# Fitting a minibinder to actinomycete integration host factor

This site on integration host factor from Actinomycetes poses a problem of mixed chemistry. A proline-rich N-terminal segment leads into a helix where alanines and leucines sit among charged residues, and nearby loops add further arginines. A binder has to accommodate exposed backbone, nonpolar side chains and positive charge, all in competition with water.

Target sequence: MPPVPRLTSEQRQAALEKAKLLRQQRTALLAAVKDGVITLPGVLEQAAADPDGAAARTRVRLLLRSLPGFGPVSAQRLMDEVGISDTRRVRGLGERQRNLLVAAVER

Starting minibinder, 77 residues: RRYLRRYIRRFLRRTQPSILEELLRRRGREGGIDSREIFEDLSDIYDNIISQYFGRDFDEDFDIDELARRYLRRYAR

Modelled complex:
Amino acid sequence: MPPVPRLTSEQRQAALEKAKLLRQQRTALLAAVKDGVITLPGVLEQAAADPDGAAARTRVRLLLRSLPGFGPVSAQRLMDEVGISDTRRVRGLGERQRNLLVAAVER
Amino acid sequence: RRYLRRYIRRFLRRTQPSILEELLRRRGREGGIDSREIFEDLSDIYDNIISQYFGRDFDEDFDIDELARRYLRRYAR
Repeated sequence: MPPVPRLTSEQRQAALEKAKLLRQQRTALLAAVKDGVITLPGVLEQAAADPDGAAARTRVRLLLRSLPGFGPVSAQRLMDEVGISDTRRVRGLGERQRNLLVAAVER
Repeated sequence: RRYLRRYIRRFLRRTQPSILEELLRRRGREGGIDSREIFEDLSDIYDNIISQYFGRDFDEDFDIDELARRYLRRYAR
């Protein structure tokens, strides 16, 4: 079995800082969703354009709960209907799942 | 696929103590430790590390969240 690599102190600190930045960006994104500044299709477009960005790495559950008119119960119900696991990130959605989410939200 | 998943688990387990110690230090100085927030940060950190070392195309079946959750349960002693 090949040797397992070890992170340097610099690599560990970089990973921590990147996670902090991601958290801040995700919080701002979800606030924009809640305020109606960006739509679900808009988030999906950002995720497609940047798979390493905050939109792509946001959990679907949190995104749906932030949509105007959605709460924890309706978000979970929609995820169950579409077949999306509780931990799924936006980047992990298939084309069918994305289409079904958009259709459901636009109803 | 199976061997890659086991290799990644060993890699993360080897790096987990130093990362978790630093994460707890940072969040502890912010006036409290919420286990849900720690779990999310750890999951994000693991995701960043896996992407950097193993690429973006790893199988979605690899459960980063379960690894983070399992490790947090162990440190809670």

All structures and outcomes here are predictions, with no measured affinities behind them. In the starting model, binder helix 1 follows the target's N-terminal segment and the beginning of its helix, while binder helix 2 meets that helix and the surrounding arginines. Each variant makes one change to the baseline, the best design so far.

## D44R

Binder Asp44, in helix 2, rests against target Leu22 and forms salt bridges with target Arg26 and Arg89. Replacing it with arginine is computed to be strongly unfavorable.

The variant cannot be placed reliably on the target, so its contacts are unknown. The likely cause is charge reversal, which puts a long, positive side chain among arginines. The starting design remains the baseline.

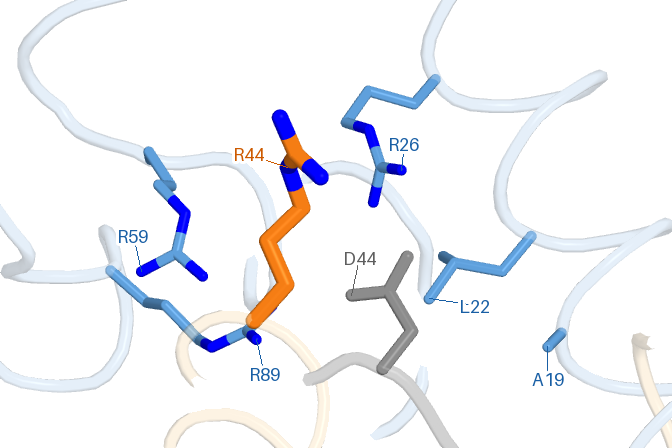
D44R laid onto the earlier design's pose, with the old side chain gray, the new one orange, and target Ala19, Leu22, Arg26, Arg59 and Arg89 blue. In every panel, a dashed line is a polar contact in that particular model; the text follows the consensus of the predictions, so the two can differ.

## T15N

In binder helix 1, Thr15 lies against target Leu7. The asparagine variant outperforms the baseline in silico, and T15N is carried forward.

Asn15 hydrogen-bonds to the backbone of target Pro5 and Leu7 and contacts target Arg6 and Leu7. Binder Ile45 also gains contact with target Ala15. An amide can both donate and accept hydrogen bonds, which probably suits a loop whose backbone groups lack partners.

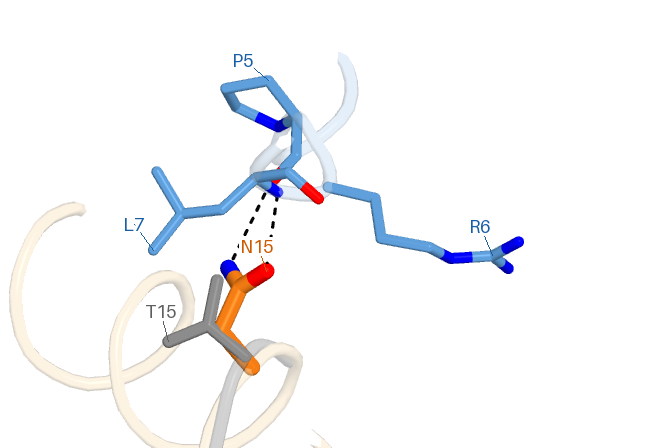
T15N beside target Pro5, Arg6 and Leu7.

## D47W

Binder Asp47, in helix 2, pairs with the charges of target Arg57 and Arg91. Tryptophan in its place is computed to be favorable, so the baseline becomes T15N+D47W.

Trp47 lies against the same arginines, and new salt bridges join binder Asp44 to target Arg57 and binder Asp65 to target Arg89. The indole may offer the arginines a broad surface, perhaps with cation–π attraction, while other acids balance their charge.

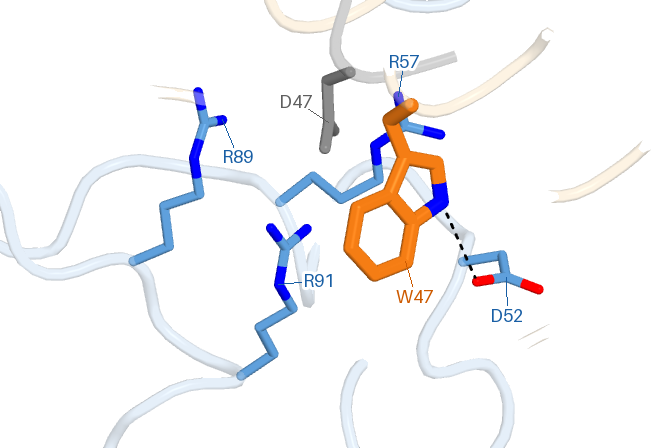
D47W with target Asp52, Arg57, Arg89 and Arg91.

## I19P

This change puts proline into binder helix 1 at Ile19, which contacts target Leu7 and Arg12. The variant underperforms in silico by a wide margin and is set aside.

No dependable model of the complex emerges. Proline lacks the backbone NH that a helix uses for hydrogen bonding, so it probably distorts helix 1 as well as removing the isoleucine's nonpolar surface.

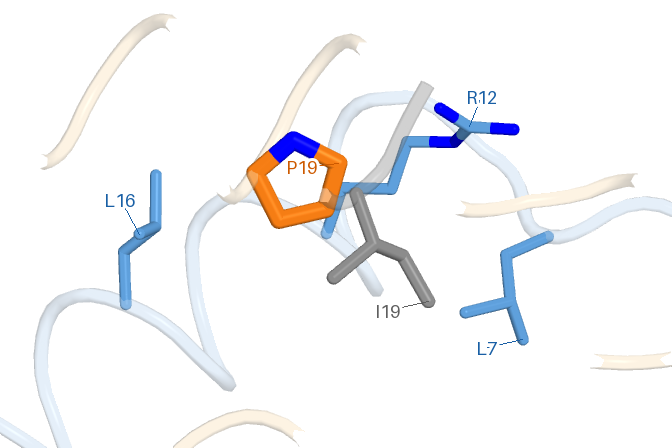
I19P near target Leu7, Arg12 and Leu16.

## N48S

Binder Asn48, in helix 2, hydrogen-bonds to target Arg57. Shortening it to serine is computed to be roughly neutral, and the baseline keeps asparagine.

Ser48 only grazes target Lys18. Binder Asp44 loses a backbone hydrogen bond with target Arg57, while binder Ser43 gains a hydrogen bond to target Arg89. Either the asparagine's bond contributes little, or these shifts offset its loss.

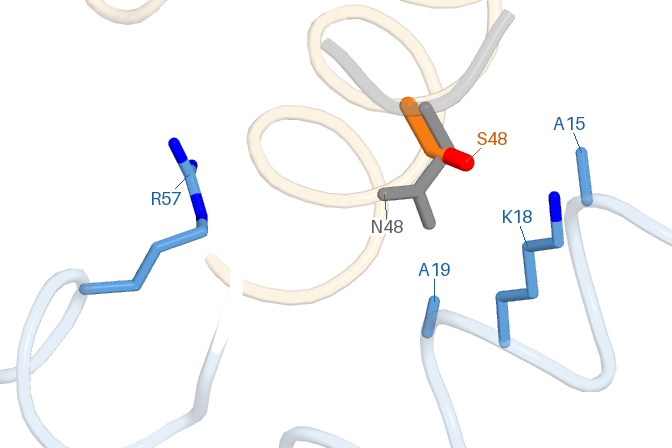
N48S with target Ala15, Lys18, Ala19 and Arg57.

## F11G

The ring of binder Phe11, in helix 1, nestles against target Val4, Pro5 and Leu7. A change to glycine is computed to be highly unfavorable, and Phe11 stays.

The bound arrangement becomes uncertain. Removing the ring presumably leaves this nonpolar patch uncovered, and glycine's flexibility may also loosen the helix.

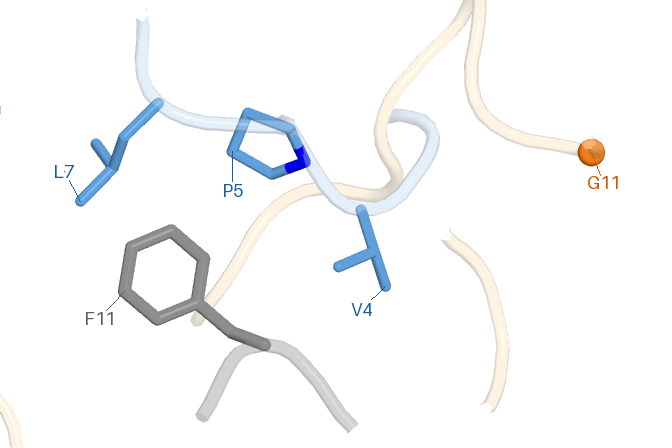
F11G laid onto the earlier design's pose, with target Val4, Pro5 and Leu7.

## Y53F

Binder Tyr53, in helix 2, touches target Pro5 and Leu7 and hydrogen-bonds to target Gln11. With phenylalanine, which lacks the hydroxyl, the variant performs about as well as the baseline in silico and is not adopted.

Phe53 keeps the nonpolar contacts and loses the hydrogen bond. This suggests that the bond adds little, as is common when water can take over as a partner.

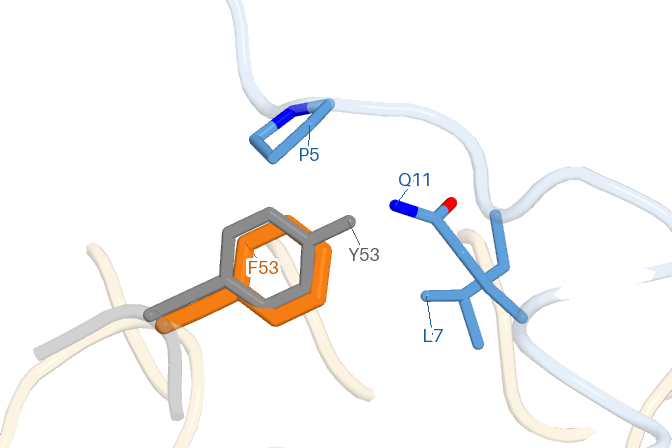
Y53F beside target Pro5, Leu7 and Gln11.

## F11V

Valine now replaces binder Phe11, the helix 1 residue covering target Val4, Pro5 and Leu7. The variant underperforms in silico, leaving the baseline unchanged.

Val11 reaches target Val4 and Pro5 but not Leu7. Binder Ile19 also loses target Leu7, and binder Tyr53 its bond to target Gln11, although binder Asn48 gains a hydrogen bond to the backbone of target Ala15. Valine appears too short to cover the patch, despite being nonpolar.

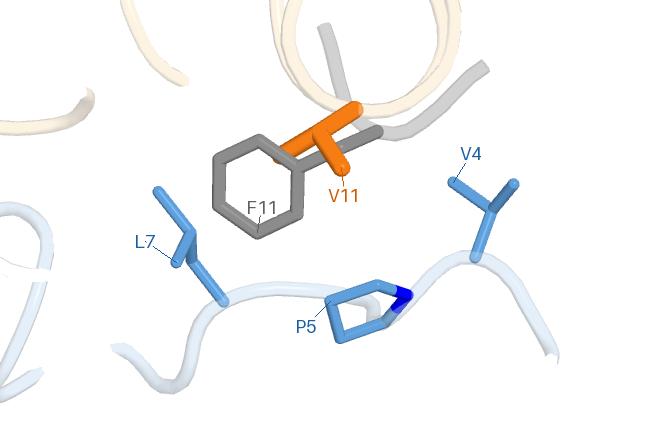
F11V with target Val4, Pro5 and Leu7.

## D44N

In the current baseline, binder Asp44 contacts target Leu22, forms salt bridges with target Arg26, Arg57 and Arg89, and shares a backbone hydrogen bond with that Arg57. Exchanging it for asparagine is computed to be unfavorable, so aspartate remains.

Asn44 retains the backbone bond and hydrogen-bonds to target Arg89, but makes no salt bridges. New contacts from binder Arg27 and Glu30 to target Arg23 apparently do not compensate. Together with D44R, this points to charge: negative fares best, neutral worse and positive far worse.

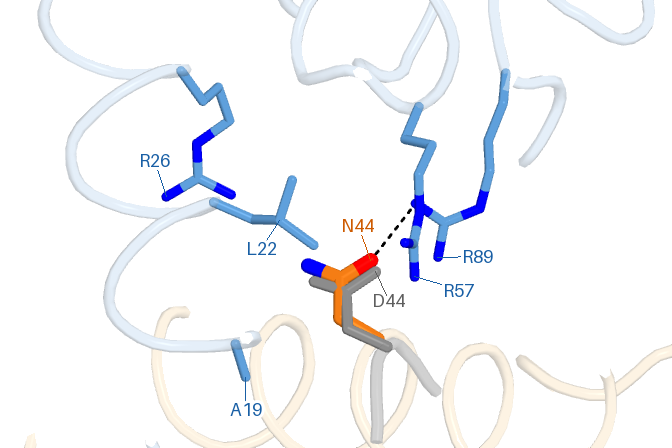
D44N among target Ala19, Leu22, Arg26, Arg57 and Arg89.

## D41P

Binder Asp41, in helix 2, forms a salt bridge with target Arg23. With proline here, the variant severely underperforms in silico and is dropped.

Its position on the target cannot be predicted with confidence. Proline removes the charge and probably disturbs the helix that carries the neighboring acids, but this variant cannot separate those effects.

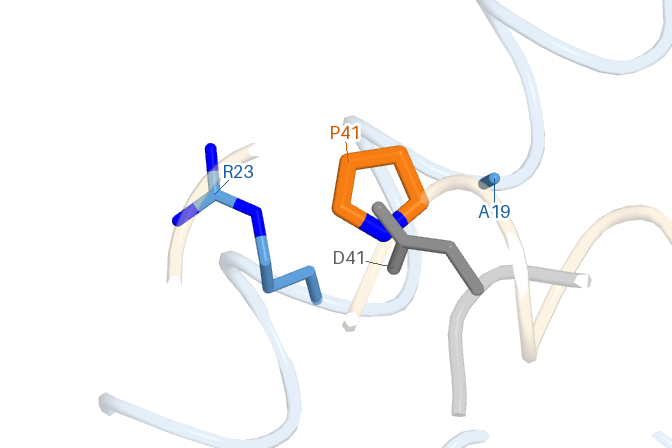
D41P near target Ala19 and Arg23.

## R26S

The binder's own Arg26, in helix 1, lies along target Leu16 and Glu17 and forms a salt bridge with the latter. Serine makes little computed difference and is not carried forward.

Ser26 just brushes target Leu16. Binder Glu22 trades its contact with that leucine for a salt bridge to target Arg12, and binder Ile19 loses target Leu7. The new ion pair may make up for the old one.

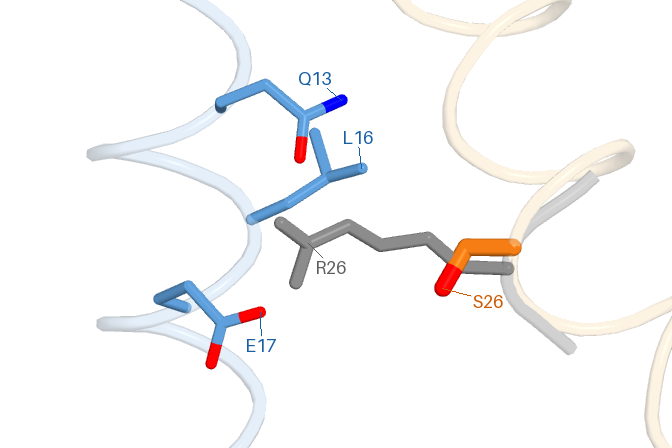
R26S with target Gln13, Leu16 and Glu17.

## R27K

Binder Arg27, in helix 1, sits near another positive residue, target Arg23. A change to lysine is computed to be unfavorable, and arginine is retained.

Lys27 has the same like-charged neighbor, and binder Glu37 gains a salt bridge to target Arg23. These contacts do not explain the decline.

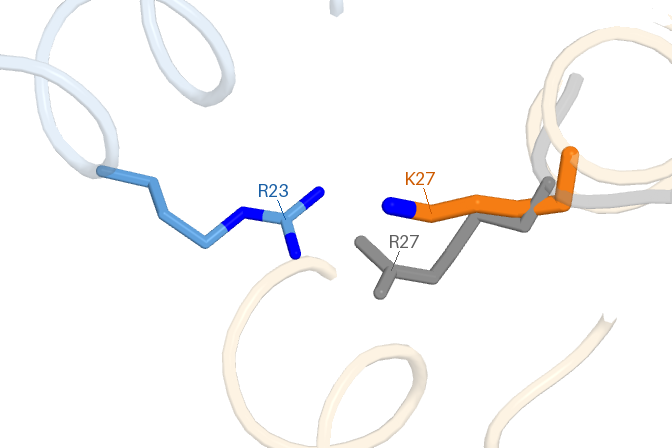
R27K beside target Arg23.

## F11Y

Tyrosine adds a hydroxyl to binder Phe11, whose ring meets target Val4, Pro5 and Leu7. In silico, the variant greatly underperforms the baseline, which keeps phenylalanine.

There is no trustworthy bound structure to inspect. The hydroxyl may crowd the target or become buried without a partner. Taken with glycine and valine, the result suggests that both size and polarity are tightly constrained here.

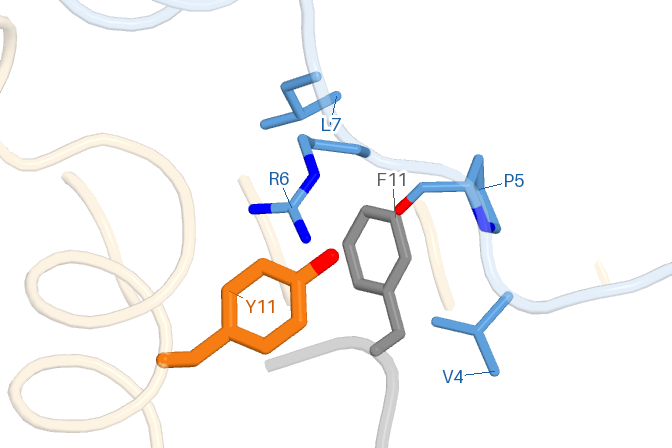
F11Y with target Val4, Pro5, Arg6 and Leu7.

## E22Q

Binder Glu22, in helix 1, leans on target Leu16. Its neutral counterpart, glutamine, comes out about level in silico, so the baseline stands.

Gln22 keeps that contact and hydrogen-bonds to target Arg12, while binder Arg26 comes near the positive charge of target Lys20. Unlike binder Asp44, this acid has no salt bridge to the target in the baseline, which may be why its charge is dispensable.

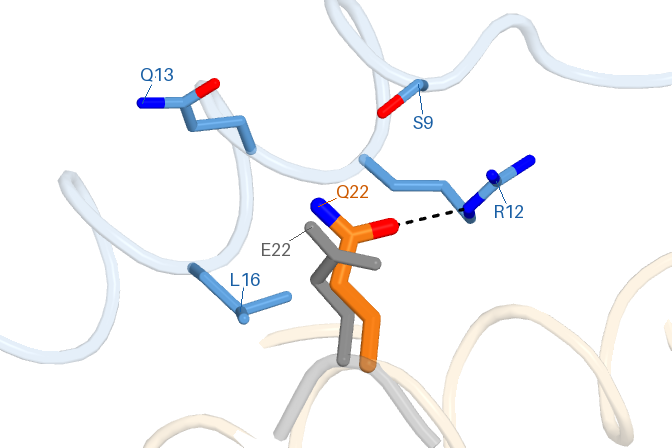
E22Q near target Ser9, Arg12, Gln13 and Leu16.

## E40Q

The same substitution comes to binder Glu40, in helix 2, which forms salt bridges with target Arg59 and Arg89. Here it is computed to be unfavorable and is not kept.

Gln40 loses those bridges and makes only glancing contact with target Arg26. Binder Trp47 gains contact with target Arg89, and binder Arg56 approaches the like charge of target Arg91. Lost electrostatic attraction is the simplest explanation.

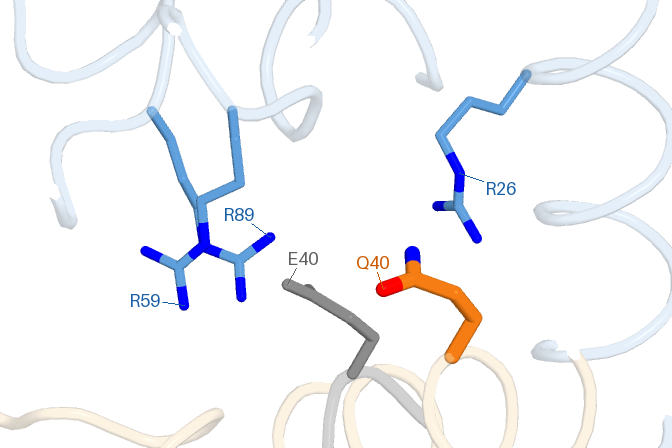
E40Q with target Arg26, Arg59 and Arg89.

## N48F

Phenylalanine replaces binder Asn48, the helix 2 hydrogen-bond partner of target Arg57. This variant outperforms the baseline in silico, and N48F is carried forward.

Phe48 settles against target Ala15 and Lys18, and binder Ser43 gains a hydrogen bond to target Arg89. Binder Asp44 gives up its backbone bond with target Arg57 and its salt bridge to target Arg89, and binder Trp47 leaves target Arg91. Because N48S produces the same Ser43 bond without benefit, the gain probably comes from the ring covering the alanine and the lysine's hydrocarbon chain.

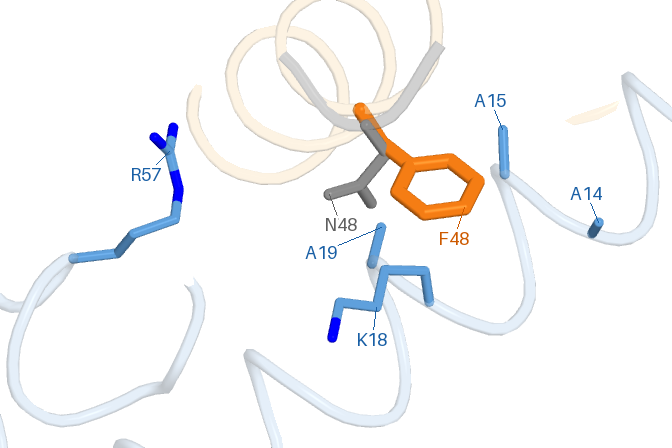
N48F among target Ala14, Ala15, Lys18, Ala19 and Arg57.

## S35R

Binder Ser35, in helix 2, has no persistent contact with the target. Arginine here is computed to be essentially neutral, and serine stays.

Arg35 finds no lasting partner either. The position probably lies too far from the interface for its size or charge to matter much.

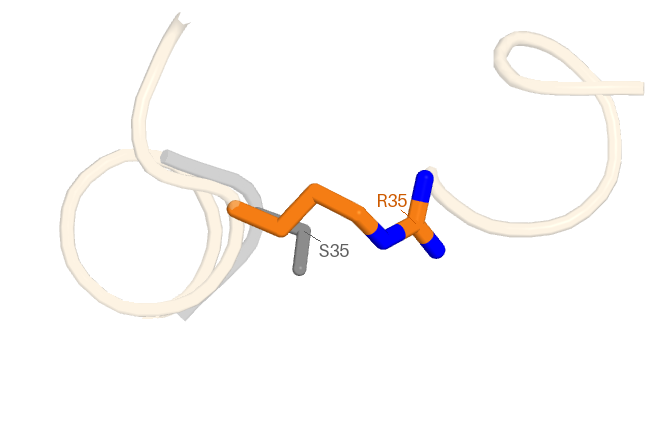
S35R, with no target residue close enough to be drawn.

## T15N+D47W+N48F

The best design overall combines these three changes and far outperforms the starting design in silico, with a confidently predicted interface.

Final sequence: RRYLRRYIRRFLRRNQPSILEELLRRRGREGGIDSREIFEDLSDIYWFIISQYFGRDFDEDFDIDELARRYLRRYAR

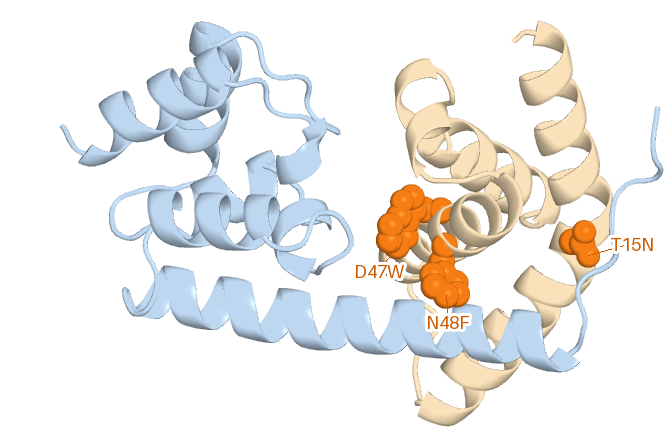
The whole final complex, with the target pale blue, the binder pale orange and the side chains changed by T15N+D47W+N48F as orange spheres.

## What this target wants from a binder

Along the target's N-terminal segment, the predictions favor a close nonpolar fit alongside hydrogen bonds to the backbone. Binder position 11 is best served by phenylalanine, which covers target Val4, Pro5 and Leu7, and position 15 by asparagine, whose amide reaches the backbone. Binder Ile19 and Tyr53 add to the packing around target Leu7.

Facing the target's arginines, the predictions favor acids at binder positions 40 and 44. Binder Asp41 and Asp65 also form modelled salt bridges, though no variant isolates their value. Beside the acids, aromatic rings are preferred: in the final model, binder Trp47 meets target Leu22, Asp52 and Arg57, and binder Phe48 meets target Ala15 and Lys18.

On the binder, the predictions argue against shrinking Phe11 or giving it a hydroxyl, neutralizing Glu40 or Asp44, reversing the charge at 44, and placing proline at helical positions 19 or 41. Lysine at 27 is also disfavored, for unclear reasons. Binder positions 22, 26, 35 and 53 tolerate the changes tried, so a polar contact seen in a model does not necessarily add to predicted affinity.